The target was a bacterial ABM domain-containing protein.

Target sequence: MATVLFVVKASITPDQEAAFNRWYDTEHCPELLQFKGALSARRYKAIMGEDRYQYMAVYEFESEETFQRFLTSEHLATLKKKYDAAFGRVSERARSAYVQVFP

Starting nanobody, numbered sequentially along its chain: QVQLQESGGGLVQPGGSLRLSCAASGFTSSITDMYWVRQAPEKGLEWVSTIIVINGRTYYKDSVKGRFTVSRDNAKNTLYLQMNSLKPEDAAQYYCAALVLTRGDFDMYRGQGTQVTVSS

In silico complex, binder last:
């Protein structure tokens, strides 16, 4: 069954970067993975180019239906609220999603 | 900054039909996706259908495929849900929701809902 990648790019001010990464790794990603059908979460740091986002979180969901359920869930609403409260004033995000077309 | 107003709910017998409407107003040019979700009394919020604004692609929960059709009038910023062959398990408060893109972030707006009751 084709999976879906939910991709969240983020910027963060330098003075908050260590706290942001610690929070993201120890709290945010694990909390997202509690959603049934979220298969994995991985984070990446930009190493080349002039992307205004230093970090990218990639979440894999088991199907398009599961991803649509996630988008409309209270789980996502809670995650967004916590993010905004902790880092909303020092961080910007870009979100996109991709359905698996191969294999 | 987006307001959503649902209408068209009511009482219908099993096998009957209803058409729900959702009028969007405010900063509607930034709406990227629209949704129908529903909630029955002893249940959590349940996704029903999605339409992608830019290309019109639709998605449905398996249990409503073939019975429900989501559509949107782009000129009127109005979302529709045609519900046919209604079953008792479809009875719920139906909400319209919109995903809004602002400076690379997503905000979800949801209306107050309209009640669909299915009973003989």

Every structure and outcome described here was computed, and none was measured in an experiment.

## Variant 1: positions 104, 105 and 107

The binder's CDR3 loop received three replacements: glycine 104 to asparagine, aspartate 105 to glycine and aspartate 107 to tyrosine. Gly104 had shared a backbone hydrogen bond with target Arg95. Asp105 had formed salt bridges with target Arg93 and Arg95, and Asp107 with target Lys80.

By the model, this variant was far less likely to bind, so the starting sequence remained the working design. No reliable binding arrangement emerged, leaving the loss of charge pairing as only a possible cause.

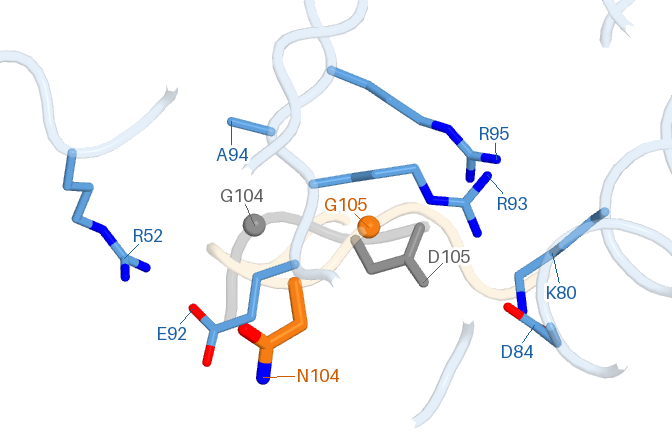
Aspartate 105 to glycine and glycine 104 to asparagine, overlaid on the earlier pose near target Arg93 and Arg95, with old side chains gray, new ones orange and target residues blue. These views use one predicted model apiece and draw its polar contacts as dashes; only those that persist from model to model count as bonds in the text.

## Variant 2: positions 55, 59 and 104

Next came asparagine 55 to aspartate and tyrosine 59 to phenylalanine in CDR2, with glycine 104 to tyrosine. Asn55 had no lasting contact, Tyr59 lay against target Glu64 and Gln68 while hydrogen bonding to the former, and Gly104 bonded to target Arg95.

The modelled interaction became much stronger, and this became the working design. Phe59 lost the hydrogen bond but also reached target Glu65, while Tyr104 kept the backbone bond and met target Ala94. Asp55 stayed clear. Elsewhere, binder Leu45, Trp47 and Lys65 gained contacts, and Asp107 lost its salt bridge. The binder may have settled more snugly, but no single replacement could be credited.

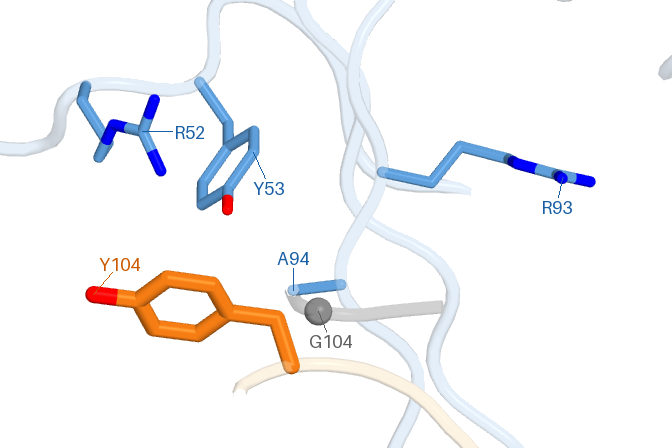
Glycine 104 to tyrosine, near target Tyr53, Arg93 and Ala94.

## Variant 3: positions 35 and 104

Tyrosine 35 to serine, in CDR1, accompanied tyrosine 104 to asparagine. The old rings had rested on target Thr72 and Ala94, respectively.

The calculation favored the pair, and both were carried forward. Ser35 only grazed target Thr72, while Asn104 preserved its predecessor's contacts. Target Gln68 gained a hydrogen bond with binder Asp33, losing its bond to Thr50 and its contact with Trp47. Apparently neither ring was needed.

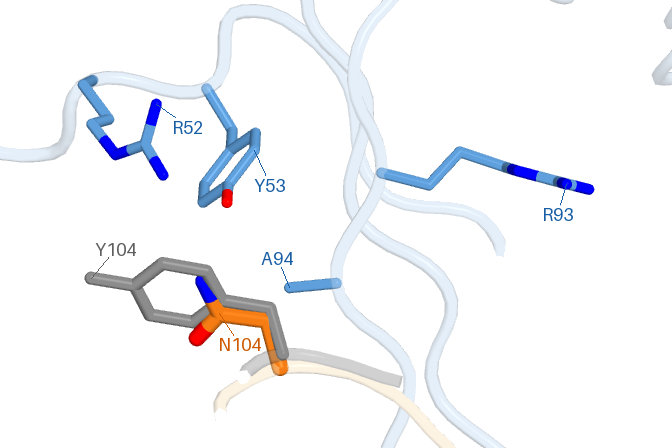
Tyrosine 104 to asparagine, near target Tyr53, Arg93 and Ala94.

## Variant 4: positions 50, 52 and 106

The replacements were threonine 50 to valine, isoleucine 52 to leucine and phenylalanine 106 to leucine. In CDR2, Thr50 had touched target Gln68, and Ile52 had skimmed Glu64 and Gln68. In CDR3, Phe106 had nestled against target Phe6, Leu71 and Arg95, its backbone bonded to Lys80.

This combination was expected to hurt greatly and was dropped. Val50 and Leu52 both met target Gln68, but Leu106 retained only Arg95. The smaller side chain probably left the hydrophobic patch poorly covered, although the CDR2 changes may have contributed.

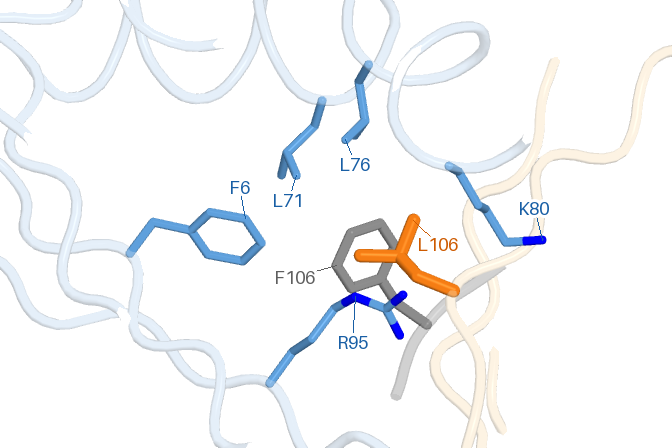
Phenylalanine 106 to leucine, with target Phe6, Leu71, Leu76 and Arg95.

## Variant 5: positions 59 and 105

Phenylalanine 59 to tyrosine was combined with aspartate 105 to glycine. Phe59 had covered Glu64, Glu65 and Gln68 on a target helix, and Asp105 had paired with target Arg95.

The calculation strongly disfavored the variant and could not place it reliably. With no contacts to inspect, the added hydroxyl could not be distinguished from a possibly looser CDR3 as the cause.

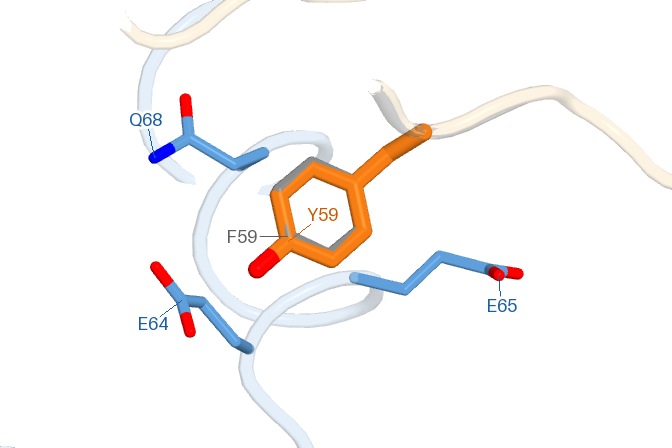
Phenylalanine 59 to tyrosine, overlaid on the earlier pose beside target Glu64, Glu65 and Gln68.

## Variant 6: positions 59 and 108

Here phenylalanine 59 to tyrosine came with methionine 108 to isoleucine in CDR3. Phe59 had lain along the target helix, and Met108 across target Leu71 and Thr72.

The modelled interaction weakened sharply. Tyr59 hydrogen bonded to target Glu64 but left Gln68, and Ile108 scarcely reached target Leu71. Branched isoleucine may have lacked methionine's reach, though either replacement could have been responsible.

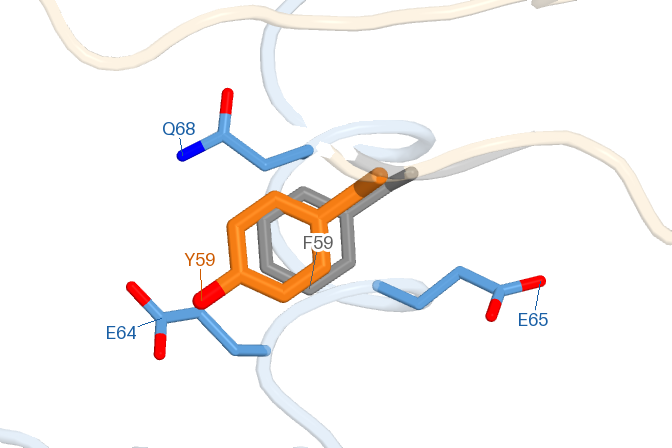
Phenylalanine 59 to tyrosine, beside target Glu64, Glu65 and Gln68.

## Variant 7: position 59

A lone replacement, phenylalanine 59 to glutamine, removed the ring that covered target Glu64, Glu65 and Gln68.

Binding became much less likely, by the model. Gln59 hydrogen bonded to target Glu64 and Gln68, yet binder Leu45, Trp47 and Lys65 lost the contacts gained in variant 2. This suggested that a broad nonpolar face seated the binder better than added hydrogen bonds, which must compete with water.

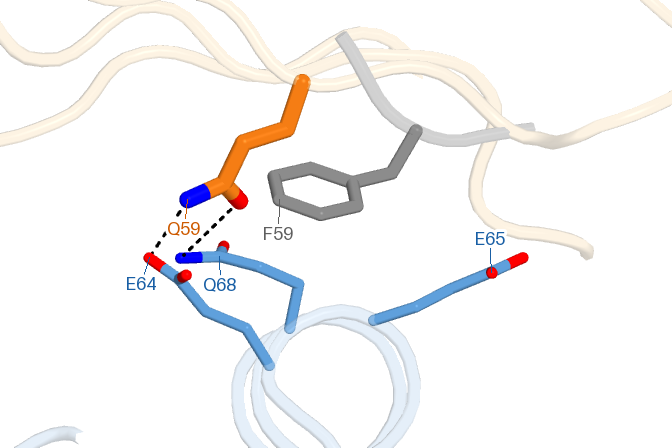
Phenylalanine 59 to glutamine, beside target Glu64, Glu65 and Gln68.

## Variant 8: positions 50 and 52

Threonine 50 to aspartate and isoleucine 52 to phenylalanine altered residues facing target Gln68, which Thr50 had contacted and Ile52 had merely brushed.

The pair was heavily disfavored by the calculation, which found no dependable complex. A partly buried charge or an oversized ring was a plausible cause, without contacts to confirm either.

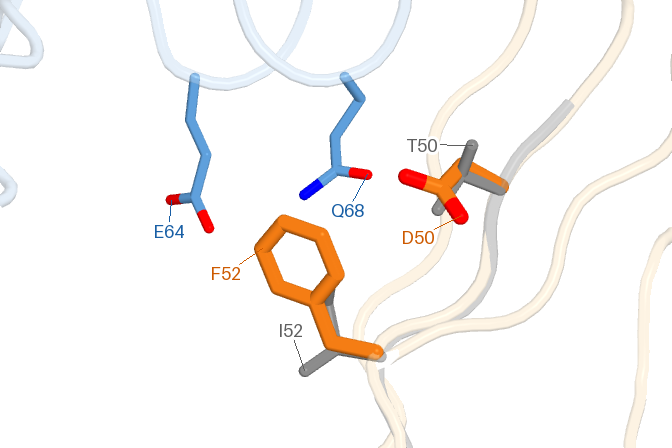
Threonine 50 to aspartate and isoleucine 52 to phenylalanine, overlaid on the earlier pose near target Glu64 and Gln68.

## Variant 9: position 33

Aspartate 33 to serine replaced a CDR1 side chain that had hydrogen bonded to target Gln68.

The change was expected to help and entered the working design. Ser33 made only glancing contact with target Gln68, so the contacts did not explain the gain. A small neutral residue may have been easier to strip of water than a carboxylate.

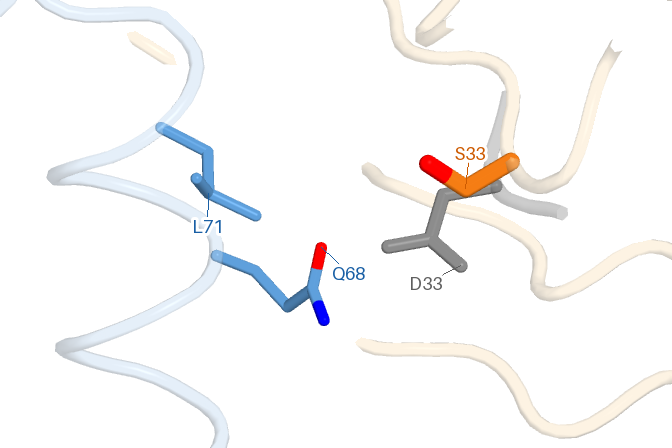
Aspartate 33 to serine, near target Gln68 and Leu71.

## Variant 10: position 108

Methionine 108 to tryptophan enlarged the side chain lying on target Leu71 and Thr72.

The modelled interaction grew weaker, and methionine stayed. Trp108 touched both residues and hydrogen bonded to the Leu71 backbone, but binder framework residues Val37 and Trp47 lost contact with target Thr72. The bulky ring probably held the framework away.

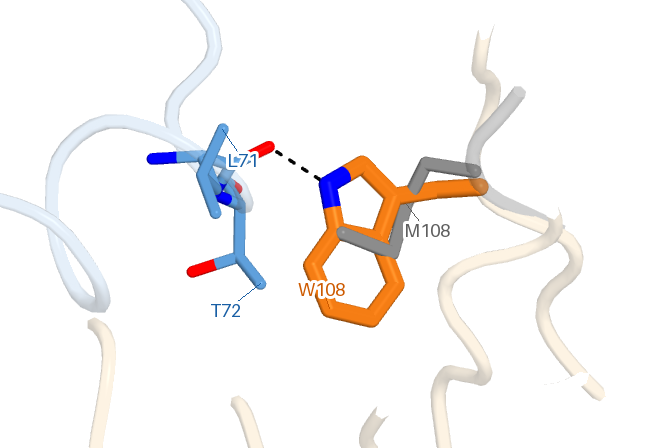
Methionine 108 to tryptophan, with target Leu71 and Thr72.

## Variant 11: position 59

Phenylalanine 59 to lysine put a positive charge where the ring had met target Glu64, Glu65 and Gln68.

The model rated this variant far less likely to bind. Lys59 formed a salt bridge with target Glu64 but left Glu65 and Gln68, and binder Asn104 lost its hold on the target strand. Complementary charge seemed a poor substitute for the ring's broad packing.

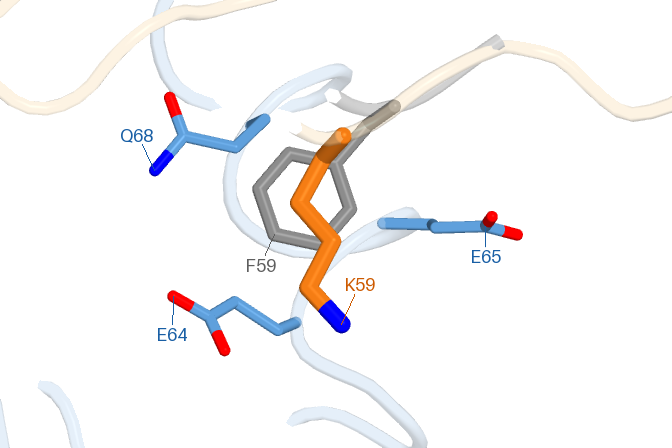
Phenylalanine 59 to lysine, beside target Glu64, Glu65 and Gln68.

## Variant 12: positions 35 and 106

Serine 35 to histidine accompanied phenylalanine 106 to lysine. Ser35 had hardly reached target Thr72, whereas Phe106 by now contacted target Phe6, Leu71, Leu76 and Arg95.

The calculation disfavored the pair. His35 settled against target Thr72, but Lys106 only skimmed target Lys80 and Arg95, and binder Asn104 lost its strand contacts. Lysine was probably ill suited to a hydrophobic patch bordered by positive charges.

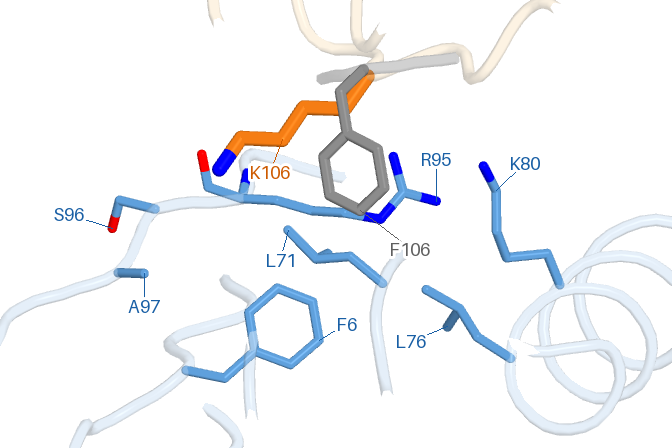
Phenylalanine 106 to lysine, with target Phe6, Leu71, Leu76, Lys80 and Arg95.

## Variant 13: position 105

Aspartate 105 to lysine reversed the charge that had paired with target Arg95.

Predicted binding was essentially unchanged, and the working design kept aspartate. Lys105 found no stable partner, and binder Asn104 parted from target Ala94 and Arg95. These strand contacts apparently contributed little on balance.

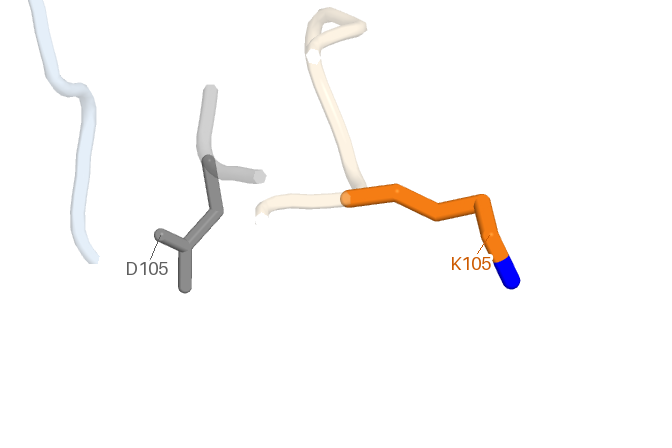
Aspartate 105 to lysine, with the old binder overlaid on the new pose and no target residue near enough to draw.

## Variant 14: positions 59 and 106

Phenylalanine 59 to glutamate and phenylalanine 106 to isoleucine replaced the rings on the target's Glu64 helix and its Phe6, Leu71 and Leu76 patch, respectively.

Together they were expected to hurt severely. Glu59 sat near the like charge of target Glu64, while Ile106 kept target Lys80 and Arg95 but missed the hydrophobic residues. Repulsion and lost packing probably both mattered.

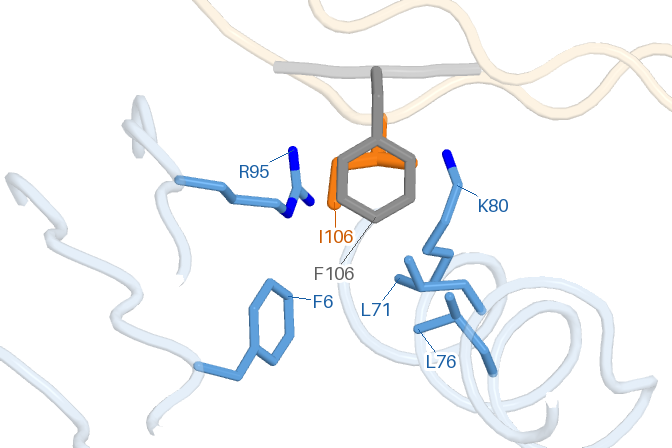
Phenylalanine 106 to isoleucine, with target Phe6, Leu71, Leu76, Lys80 and Arg95.

## Variant 15: positions 55, 107 and 108

This variant combined aspartate 55 to asparagine, aspartate 107 to tyrosine and methionine 108 to tyrosine. Asp55 had lacked a regular partner, Asp107 had grazed target Lys80, and Met108 had spanned target Leu71 and Thr72.

A much weaker modelled interaction resulted. Neither Asn55 nor Tyr107 engaged the target, and Tyr108 kept only Thr72. A rigid ring may again have fitted poorly at 108, although its effect was not isolated.

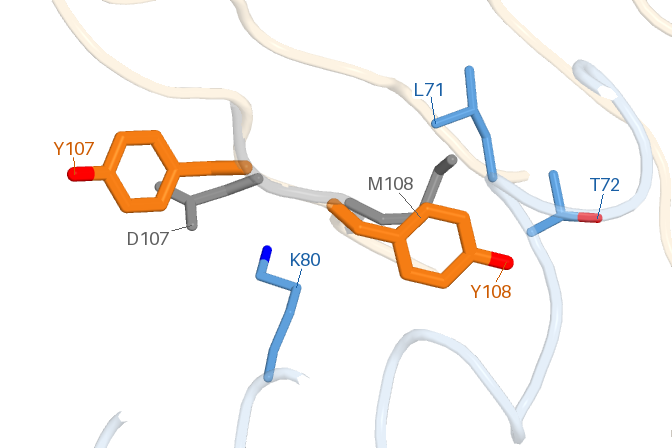
Methionine 108 to tyrosine and aspartate 107 to tyrosine, with target Leu71, Thr72 and Lys80.

## Variant 16: position 105

Aspartate 105 to serine neutralized the salt-bridge partner of target Arg95.

The calculation was indifferent, so aspartate remained. Ser105 had no persistent contact, and binder Asn104 and Phe106 lost their backbone bonds to the target. As with lysine, the result implied that the salt bridge was dispensable.

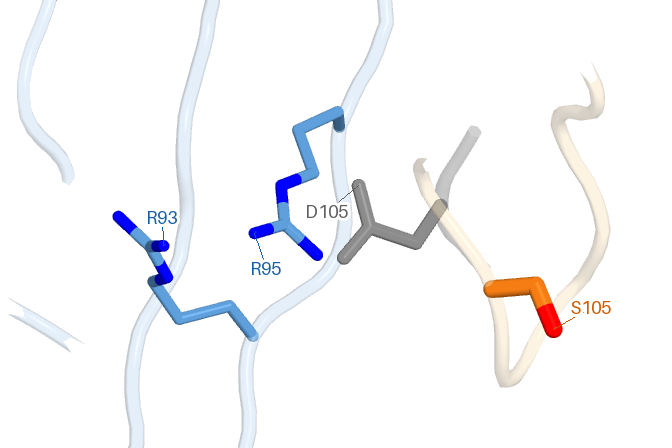
Aspartate 105 to serine, near target Arg93 and Arg95.

## Variant 17: positions 50, 104 and 106

Threonine 50 to asparagine, asparagine 104 to methionine and phenylalanine 106 to glutamine were made together. On the target, the old residues had touched Gln68, the strand at Ala94 and Arg95, and the hydrophobic patch, respectively.

By the model, binding was far less likely. Asn50 hydrogen bonded to target Gln68, and Gln106 and the Met104 backbone to target Arg95. However, Gln106 missed target Phe6 and Leu71, suggesting that polar bonds did not repay the lost hydrophobic contact.

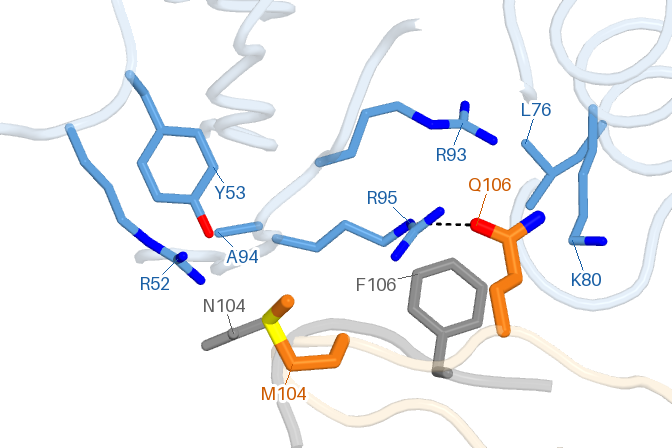
Phenylalanine 106 to glutamine and asparagine 104 to methionine, near target Leu76, Lys80, Ala94 and Arg95.

## Variant 18: positions 106 and 107

Phenylalanine 106 to arginine was paired with aspartate 107 to glycine. Phe106 had covered the hydrophobic patch, and Asp107 had lightly touched target Lys80.

The calculation strongly disfavored this variant and gave no trustworthy placement. Repulsion from target Lys80 and Arg95, or added loop flexibility, could only be conjectured.

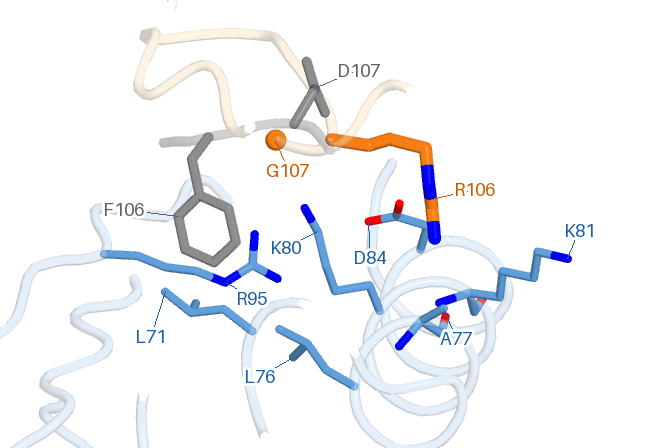
Phenylalanine 106 to arginine and aspartate 107 to glycine, overlaid on the earlier pose near target Leu71, Leu76, Lys80 and Arg95.

## What the predictions favored

Variant 9 ranked best overall and was far more likely to bind than the start, by the model. It carried Ser33, Ser35, Asp55, Phe59 and Asn104.

Final sequence: QVQLQESGGGLVQPGGSLRLSCAASGFTSSITSMSWVRQAPEKGLEWVSTIIVIDGRTFYKDSVKGRFTVSRDNAKNTLYLQMNSLKPEDAAQYYCAALVLTRNDFDMYRGQGTQVTVSS

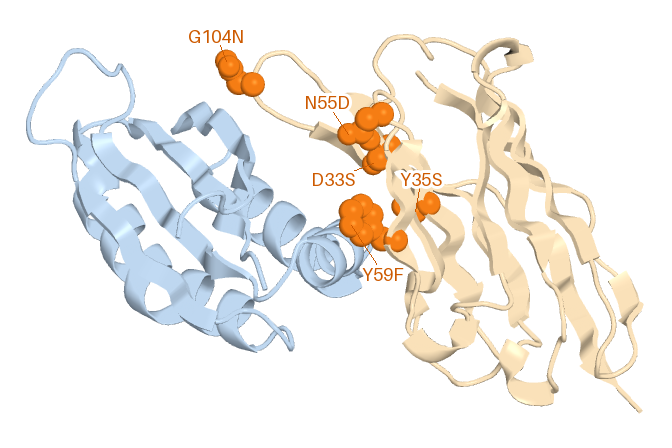
The final complex, with the target pale blue, the binder pale orange and side chains differing from the start as orange spheres.

The predictions favored two phenylalanines on the binder. Phe59 covered target Glu64, Glu65 and Gln68, where glutamine and lysine did much worse despite forming polar bonds. Phe106 lay against target Phe6, Leu71, Leu76 and Arg95. Every variant that replaced it fared worse, although none changed it alone.

Flexible, nonpolar Met108 suited target Leu71 and Thr72, alongside framework packing from binder Val37, Leu45 and Trp47. Binder Arg57 and Lys65 paired with target Glu64 and Glu65. Small, neutral serine was preferred to aspartate at binder position 33 and sufficed at 35, while 105 tolerated lysine or serine.

The calculations argued against polar or charged groups at 59, smaller or charged residues at 106, and bulky rings at 108. Changes at 50 and 52, and glycine at 105, were also suspect, though tested only in combinations. Overall, preserved packing was favored over extra hydrogen bonds or salt bridges.